Client: The target is a death domain-containing protein from Amphimedon queenslandica: MEKHLETTDLKQVVSSLKSNNYDASTWHRLCLRLGLLEETLNTIKADEDNVNDRLRTCLHTWLQRADKVDDKGGAAWTSLEKALKDIDQKAVAESMRKSRAHSEL

The starting design is a 90-residue minibinder: SQERQAAALSRLARSAGFGEISDEDARIIIARAPPEALRELRKFMRKVTFDSGLSLERKLELLRGIYEMAKGDPEVAAIIEKIREILLAQ

Backbone model:
């Protein structure tokens, strides 16, 4: 069974995306694929003034397993990587996987 | 829907350390709070969650601003005061 991430992993998730050149302007498409509902994302967009804060808030909500997150595989690295591939950011997903494999030796 | 919004607010409150705020309190806020007060309350809870260096004094200042936005509704104002009491007890 794949280990689920917790809300305390937020900094690691954000840092991994940033280190691997994730394009934060795609946060809305990413978070739909992670299982968050459009209404949730509309609230986050209205509340936060910039894409980085929107992304962070969205990932925190994902780590809380809100909306349909469990239907999309839960709060896990593999679910995040799959969502990245689904929005045509395969290079980011592969880079993140390789970086985690090297650090976990 | 208001139920989904109340559940989202309850999740946010728990993450910020305000788990003593009941589901009924969350429903009251969603149903009655002025939109600007609700937006600022969500931002406050996120700031408390994300910024571990945020002082008690700063938290109380932010919460007072939210209270001023919402004080025209006694039920919402009472819940904001409850959040203040939870902060002071920490």
């Amino acid at each position: 069974m794949e280990k689920h991430l917790e809300t305390t992993d937020l900094k690691q998730v954000v840092s991994s995306l940033k280190s691997n050149n994730y394009d934060a302007s795609t946060w809305h498409r990413l978070c739909l694929r992670l299982g968050l509902l459009e209404e949730t994302l509309n609230t986050i967009k209205a509340d936060e003034d910039n894409v980085n804060d929107r992304l962070r808030t969205c990932l925190h909500t994902w780590l809380q397993r809100a909306d349909k997150v469990d239907d999309k595989g839960g709060a896990a690295w593999t679910s995040l990587e799959k969502a990245l591939k689904d929005i045509d950011q395969k290079a980011v997903a592969e880079s993140m996987r390789k970086s985690r494999a090297h650090s976990e030796l | 829907s208001q139920e989904r919004q109340a559940a989202a607010l309850s999740r946010l409150a728990r993450s910020a350390g305000f788990g003593e705020i009941s589901d009924e309190d969350a429903r009251i806020i969603i149903a009655r709070a002025p939109p600007e007060a609700l937006r600022e309350l969500r931002k406050f809870m996120r700031k408390v969650t994300f910024d571990s260096g945020l002082s008690l004094e700063r938290k109380l200042e932010l919460l007072r601003g939210i209270y001023e936005m919402a004080k025209g509704d006694p039920e919402v104002a009472a819940i904001i005061e409850k959040i203040r009491e939870i902060l002071l007890a920490q």

What does the site look like?

Consultant: The structures and every change in binding are computed, with no measurement to confirm them. The target site is mostly helical. Its acidic stretch, Asp47, Glu48 and Asp49, meets Arg39, Arg42 and Arg46 on binder helix 3. Further along that helix, Thr49 and Phe50 lie against target His60. On binder helix 1, Arg4 pairs with target Glu39, and Arg11 rests on target Gln64 and Ala66.

Client: Is T49I in the binder likely to hurt the interaction?

Consultant: No, it is predicted to help. Isoleucine rests against target His60 as threonine does, and binder Ser15 gains a hydrogen bond to that histidine. A larger, nonpolar side chain may seat the ring better. This mutant becomes the incumbent, the design on which further replacements are made.

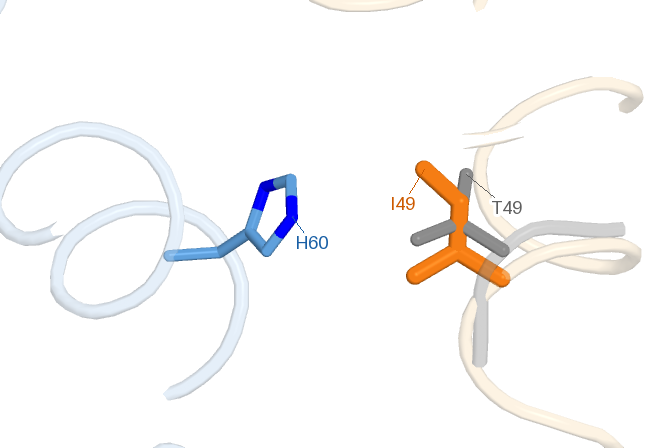
T49I beside target His60, with the old side chain gray, the new one orange and target residues blue. Dashes in these pictures mark polar contacts in a single prediction; the discussion ignores those that don't recur across predictions.

Client: Is binding preserved, improved or reduced following S15D+K43R?

Consultant: Improved, in the prediction. On helix 1, Asp15 keeps the hydrogen bond to target His60, adds one to Gln64 and lies against Thr7. On helix 3, Lys43 only grazes target Asp47, whereas arginine hydrogen-bonds to its backbone and forms a salt bridge with target Glu48. Binder Arg39 also picks up a bridge to target Asp49. Both new side chains offer more hydrogen-bonding options, but neither can take the credit alone. Both join the incumbent.

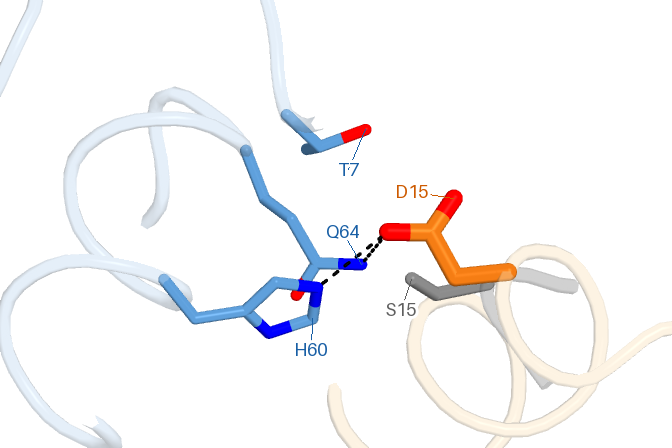
S15D with target Thr7, His60 and Gln64.

Client: Can you tell me whether R43T damages the interface?

Consultant: Yes, predicted binding suffers badly. Threonine hardly reaches target Asp47, losing both the backbone hydrogen bond and the bridge to Glu48, while binder Arg39 switches its salt bridge from target Asp49 to Asp47. A short, branched side chain probably cannot span this gap. The incumbent keeps Arg43.

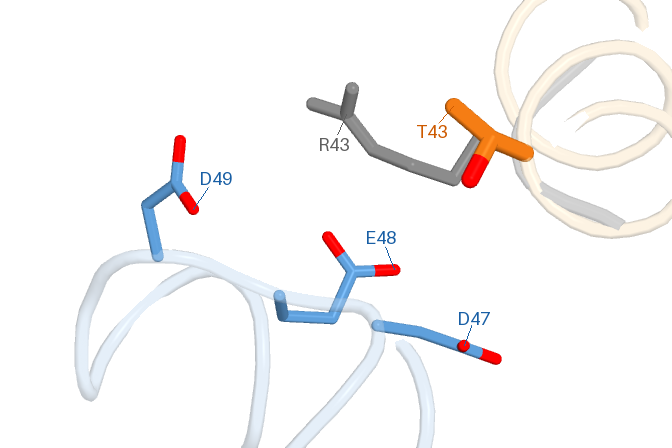
R43T with target Asp47, Glu48 and Asp49.

Client: Does R43E cost us anything in binding?

Consultant: Yes, a great deal of predicted binding is lost. The mutant has no reliable placement on the target, so its contacts are unknown. Where arginine engages target Asp47 and Glu48, glutamate would bring a negative charge, and repulsion is a reasonable inference. The incumbent stands.

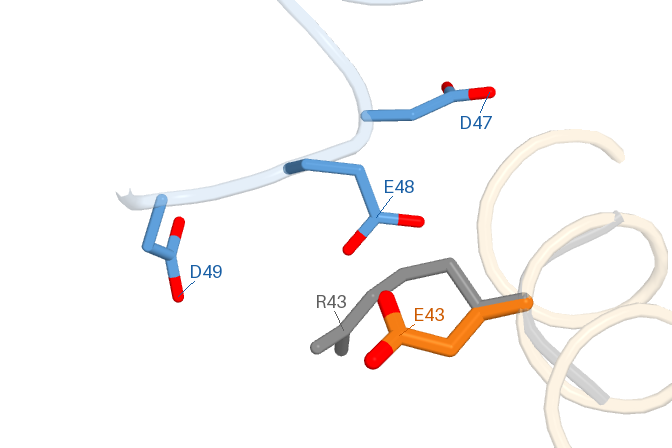
R43E laid onto the incumbent's pose, with target Asp47, Glu48 and Asp49.

Client: In the model, does V48I tighten or loosen the complex?

Consultant: Neither; modelled binding is about the same. Although this position is on binder helix 3, neither valine nor isoleucine makes a consistent contact with the target, which may be why the extra carbon matters little. Val48 stays.

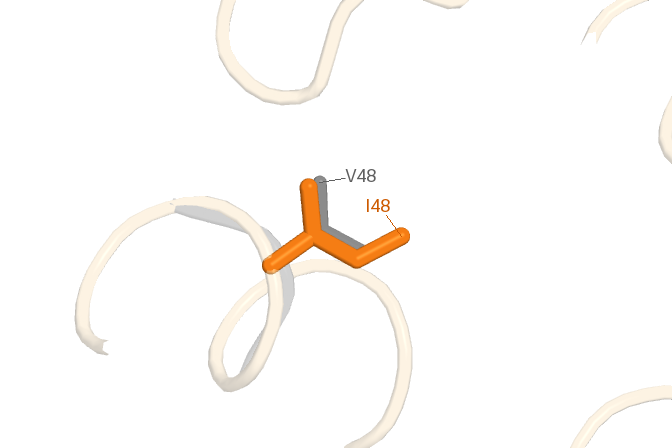
V48I, with no target residue near enough to be drawn.

Client: Is R11Q likely to hurt the interaction?

Consultant: Yes, it is predicted to hurt severely. Binder Arg11 lies along target Gln64 and Ala66 and makes a backbone hydrogen bond with Gln64. Glutamine retains only the packing against Gln64. It is polar too, but seems to lack the reach for the full set of contacts. Arg11 stays.

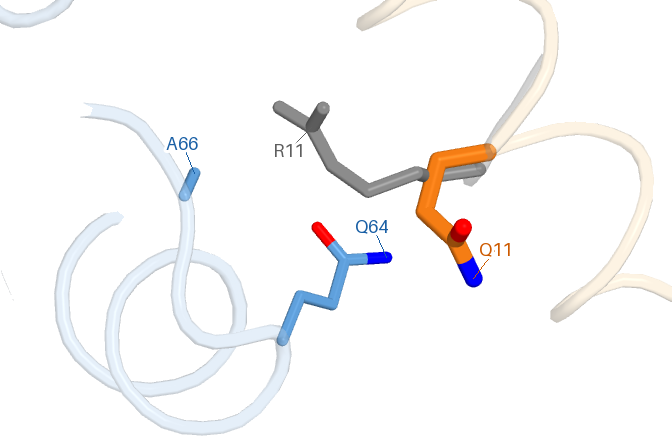
R11Q with target Gln64 and Ala66.

Client: Following R46Q, is binding preserved, improved or reduced?

Consultant: Sharply reduced, by prediction, with no dependable bound arrangement. Binder Arg46 forms salt bridges with both target Asp47 and Glu48, and sits against Asp47 and Thr57. Shorter, neutral glutamine cannot make those bridges, which probably removes a central anchor. The incumbent is unchanged.

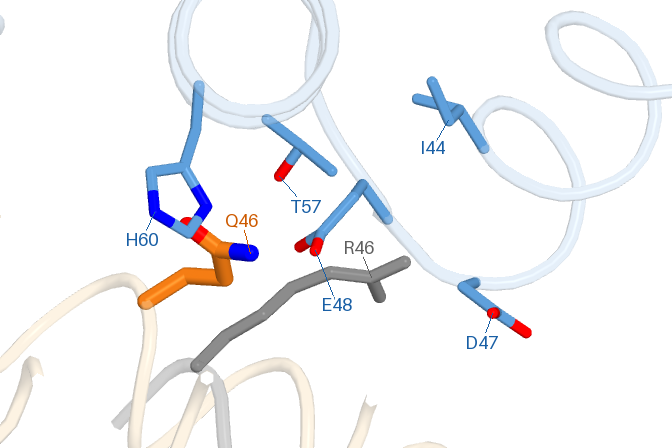
R46Q with target Ile44, Asp47, Glu48, Thr57 and His60.

Client: Does R4E+R46E damage the interface?

Consultant: Yes, binding is expected to suffer greatly, and the model cannot place this mutant with confidence. In the incumbent, Arg4 pairs with target Glu39 and Arg46 with target Asp47 and Glu48. Both replacements would set acid against acid, though their shares of the loss cannot be separated. Neither is kept.

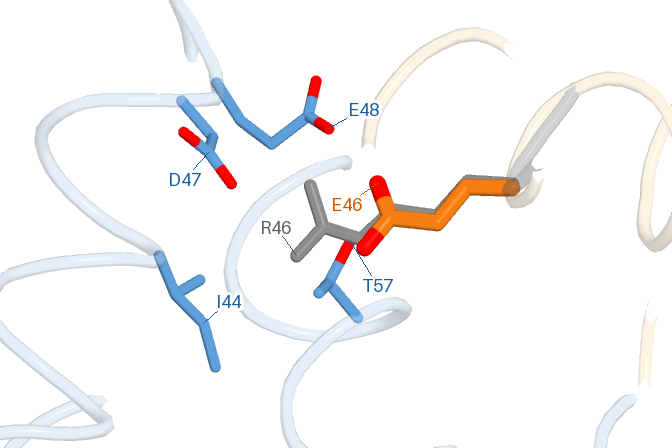
R46E laid onto the incumbent's pose, with target Ile44, Asp47, Glu48 and Thr57.

Client: Is there any cost in binding from R42H?

Consultant: Yes, a large predicted loss, and no trustworthy complex emerges. Arg42 on binder helix 3 leans on target Thr43 and forms a salt bridge with Asp47. Histidine is shorter and mostly uncharged at neutral pH, so it is probably a poor partner for that aspartate. Arg42 stays.

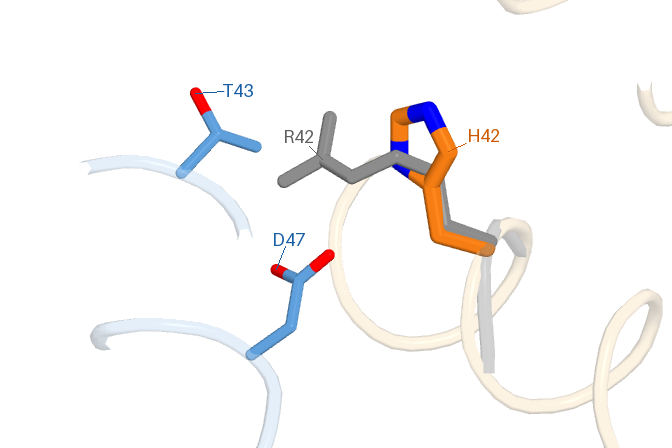
R42H laid onto the incumbent's pose, with target Thr43 and Asp47.

Client: Does R4N tighten or loosen the modelled complex?

Consultant: It tightens the modelled complex. Binder Arg4 touches target Leu37 and forms a salt bridge with Glu39; asparagine gives up both and simply rests against Glu39. These contacts do not explain the gain, although exposed salt bridges often contribute little because water competes for both charges. Asn4 joins the incumbent.

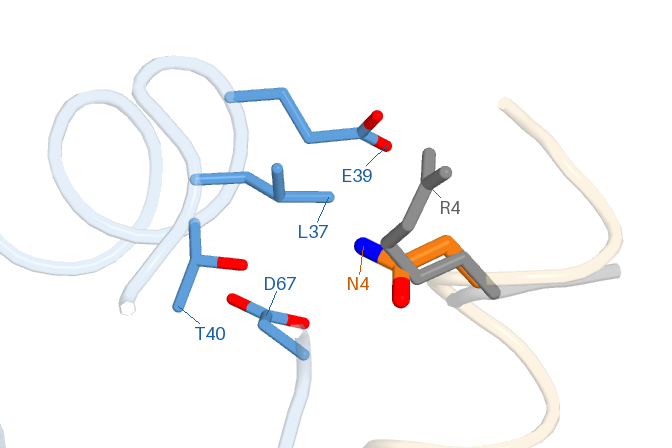
R4N with target Leu37, Glu39, Thr40 and Asp67.

Client: Should we expect R43P to hurt the interaction?

Consultant: Yes, the predicted harm is large, and the bound position becomes uncertain. Proline cannot reproduce arginine's hydrogen bond to the target Asp47 backbone or its bridge to Glu48. It also lacks the amide hydrogen a helix uses, so it may distort binder helix 3. The incumbent stands.

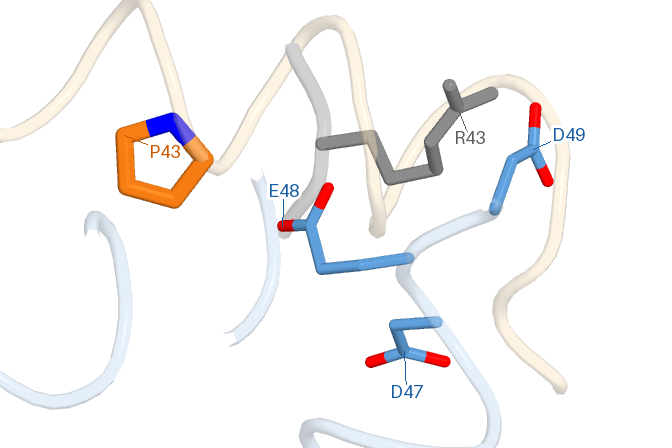
R43P with target Asp47, Glu48 and Asp49.

Client: Does F50I leave binding preserved, improved or reduced?

Consultant: Greatly reduced, in the model. Phe50 on binder helix 3 nestles against target Leu10, Arg56 and His60. Isoleucine keeps the first two but loses His60, and binder Asn4 loses contact with target Glu39. Being hydrophobic is apparently insufficient here; the broad aromatic ring seems to fit the patch better. Phe50 stays.

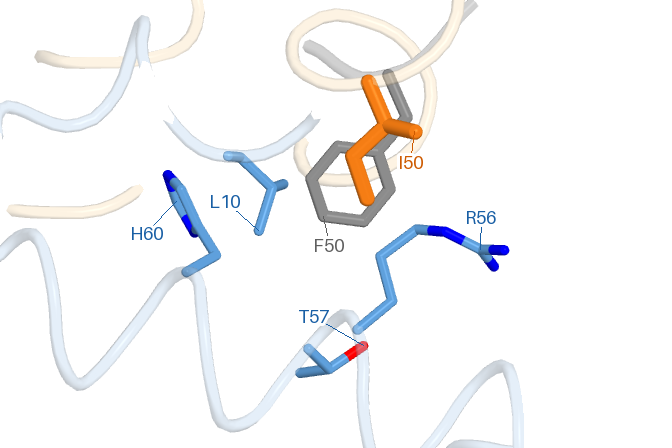
F50I with target Leu10, Arg56, Thr57 and His60.

Client: Would L12H damage the interface?

Consultant: Yes, predicted binding suffers. Leu12 on binder helix 1 only brushes target His60 and Gln64, and histidine adds just a faint contact with Thr61. Binder Arg11 exchanges its backbone hydrogen bond with target Gln64 for a different hydrogen bond to that residue. A polar ring may unsettle the local packing, but the contacts offer no firm explanation. Leu12 stays.

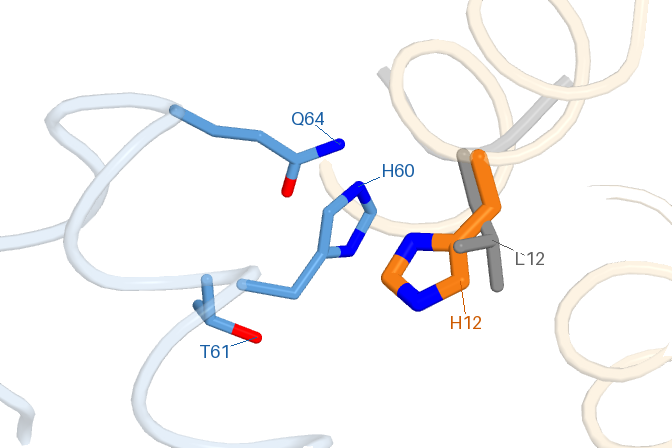
L12H with target His60, Thr61 and Gln64.

Client: Does R11Y cost us any binding?

Consultant: Yes, the computed loss is large. Tyrosine just skims target Gln64, without arginine's backbone hydrogen bond or its contact with target Ala66. Taken with the glutamine mutant, this suggests the position needs a long, flexible side chain, and perhaps its charge. The incumbent keeps Arg11.

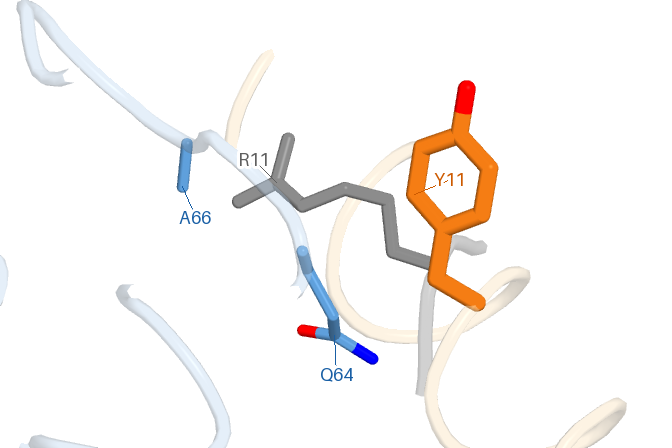
R11Y with target Gln64 and Ala66.

Client: In the model, does R11L+R42H tighten or loosen the complex?

Consultant: It loosens the modelled complex greatly, leaving no reliable arrangement to inspect. The mutant removes the arginine lying on target Gln64 and Ala66 and the one engaging target Thr43 and Asp47. R42H alone is already very damaging in an earlier incumbent, so leucine's own effect is unclear. Neither replacement is kept.

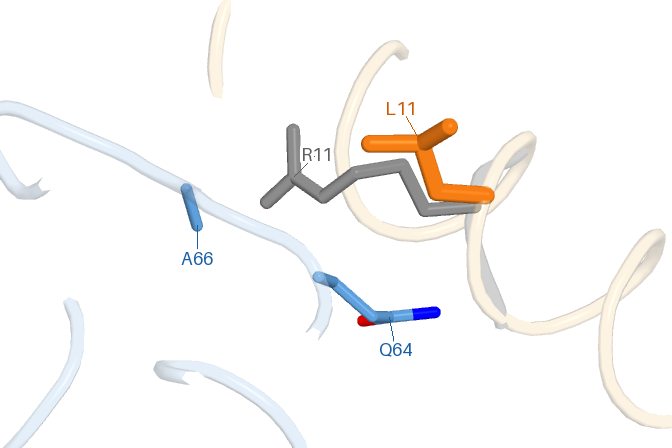
R11L laid onto the incumbent's pose, with target Gln64 and Ala66.

Client: Is R46M likely to hurt the interaction?

Consultant: Yes, it is predicted to hurt badly. The binder shifts, and methionine settles against target Leu10 and His60 in place of arginine's bridges to Asp47 and Glu48. Binder Leu12, Arg43 and Phe50 gain contacts with target His60, Asp49 and Lys11, respectively. However, binder Ser1 and Asn4 let go of target Glu39, and binder Arg11 loses its hydrogen bond to target Gln64. The charge of Arg46 probably helps hold the binder in register, and the incumbent retains it.

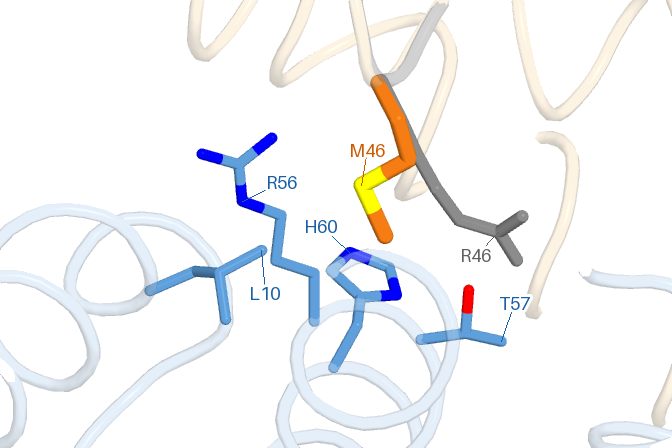
R46M, with the old binder laid onto the new pose, beside target Leu10, Arg56, Thr57 and His60.

Client: Is binding preserved, improved or reduced with R46E+F50L?

Consultant: Heavily reduced, by prediction, with no convincing placement on the target. Glutamate would face target Asp47 and Glu48, arginine's former partners, while leucine removes the ring that covers target Leu10, Arg56 and His60. Repulsion and poorer packing could both contribute, and this mutant does not distinguish them. The incumbent stands.

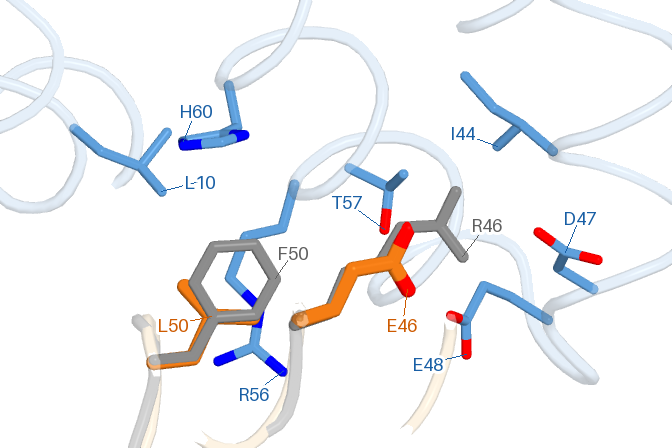
R46E+F50L laid onto the incumbent's pose, with target Leu10, Ile44, Asp47, Glu48, Arg56, Thr57 and His60.

Client: Can you tell me whether R43M damages the interface?

Consultant: No, predicted binding holds at about the same level. Methionine lies against target Asp47 and Glu48, replacing arginine's polar bonds with packing. Binder Asn4 gains a hydrogen bond to target Asp67. Binder Arg39 moves its salt bridge from target Asp49 to Asp47 and loses its hydrogen bond to the target Ala46 backbone. Set beside threonine, glutamate and proline, this suggests binder position 43 needs a long, helix-friendly side chain that is not acidic, with positive charge optional. The incumbent keeps Arg43.

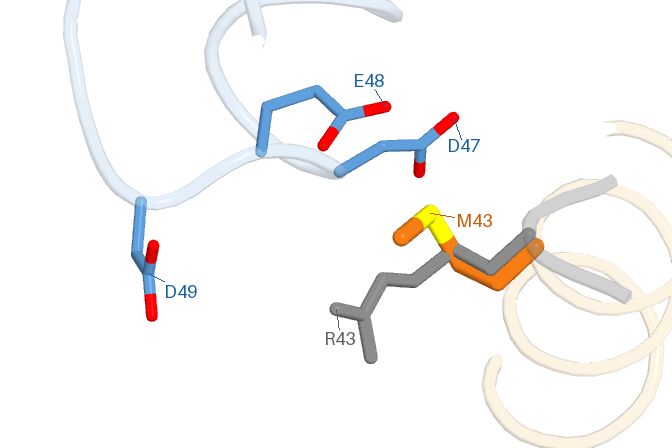
R43M with target Asp47, Glu48 and Asp49.

Client: Which design is best overall?

Consultant: The incumbent carrying R4N+S15D+K43R+T49I, which is predicted to bind far better than the starting design and has a confidently modelled interface: SQENQAAALSRLARDAGFGEISDEDARIIIARAPPEALRELRRFMRKVIFDSGLSLERKLELLRGIYEMAKGDPEVAAIIEKIREILLAQ

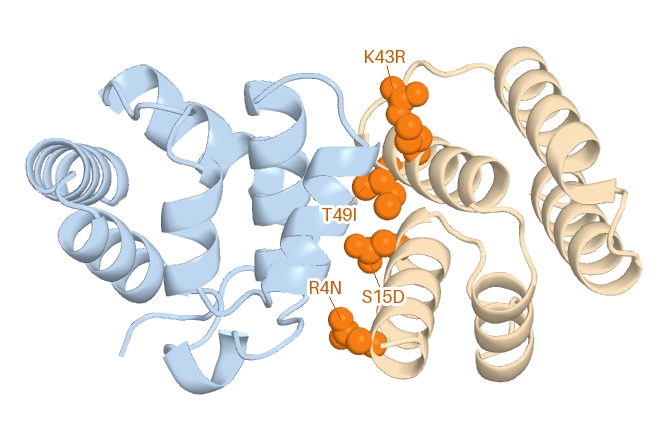
The whole final complex, with the target pale blue, the binder pale orange and side chains that differ from the start as orange spheres.

Client: What does this target want from a binder?

Consultant: The predictions favor arginines on binder helix 3 facing target Asp47, Glu48 and Asp49. Binder Arg42 and Arg46 tolerate none of the replacements tried, while Arg39 contacts the same stretch but is untested. Position 43 accepts arginine or methionine, apparently for their reach.

Around target His60, they favor binder Phe50's aromatic ring and a nonpolar Ile49. On binder helix 1, they favor Arg11 against target Gln64 and Ala66, leucine over histidine at position 12, and asparagine over arginine at position 4. Binder Asp15 hydrogen-bonds to target Thr7, His60 and Gln64 in the final model, though its benefit is seen only together with K43R.

The predictions argue against acids facing the target's acidic stretch, threonine or proline at binder position 43, shorter or neutral substitutes for binder Arg11, Arg42 and Arg46, and trading the ring of Phe50 for a smaller aliphatic side chain.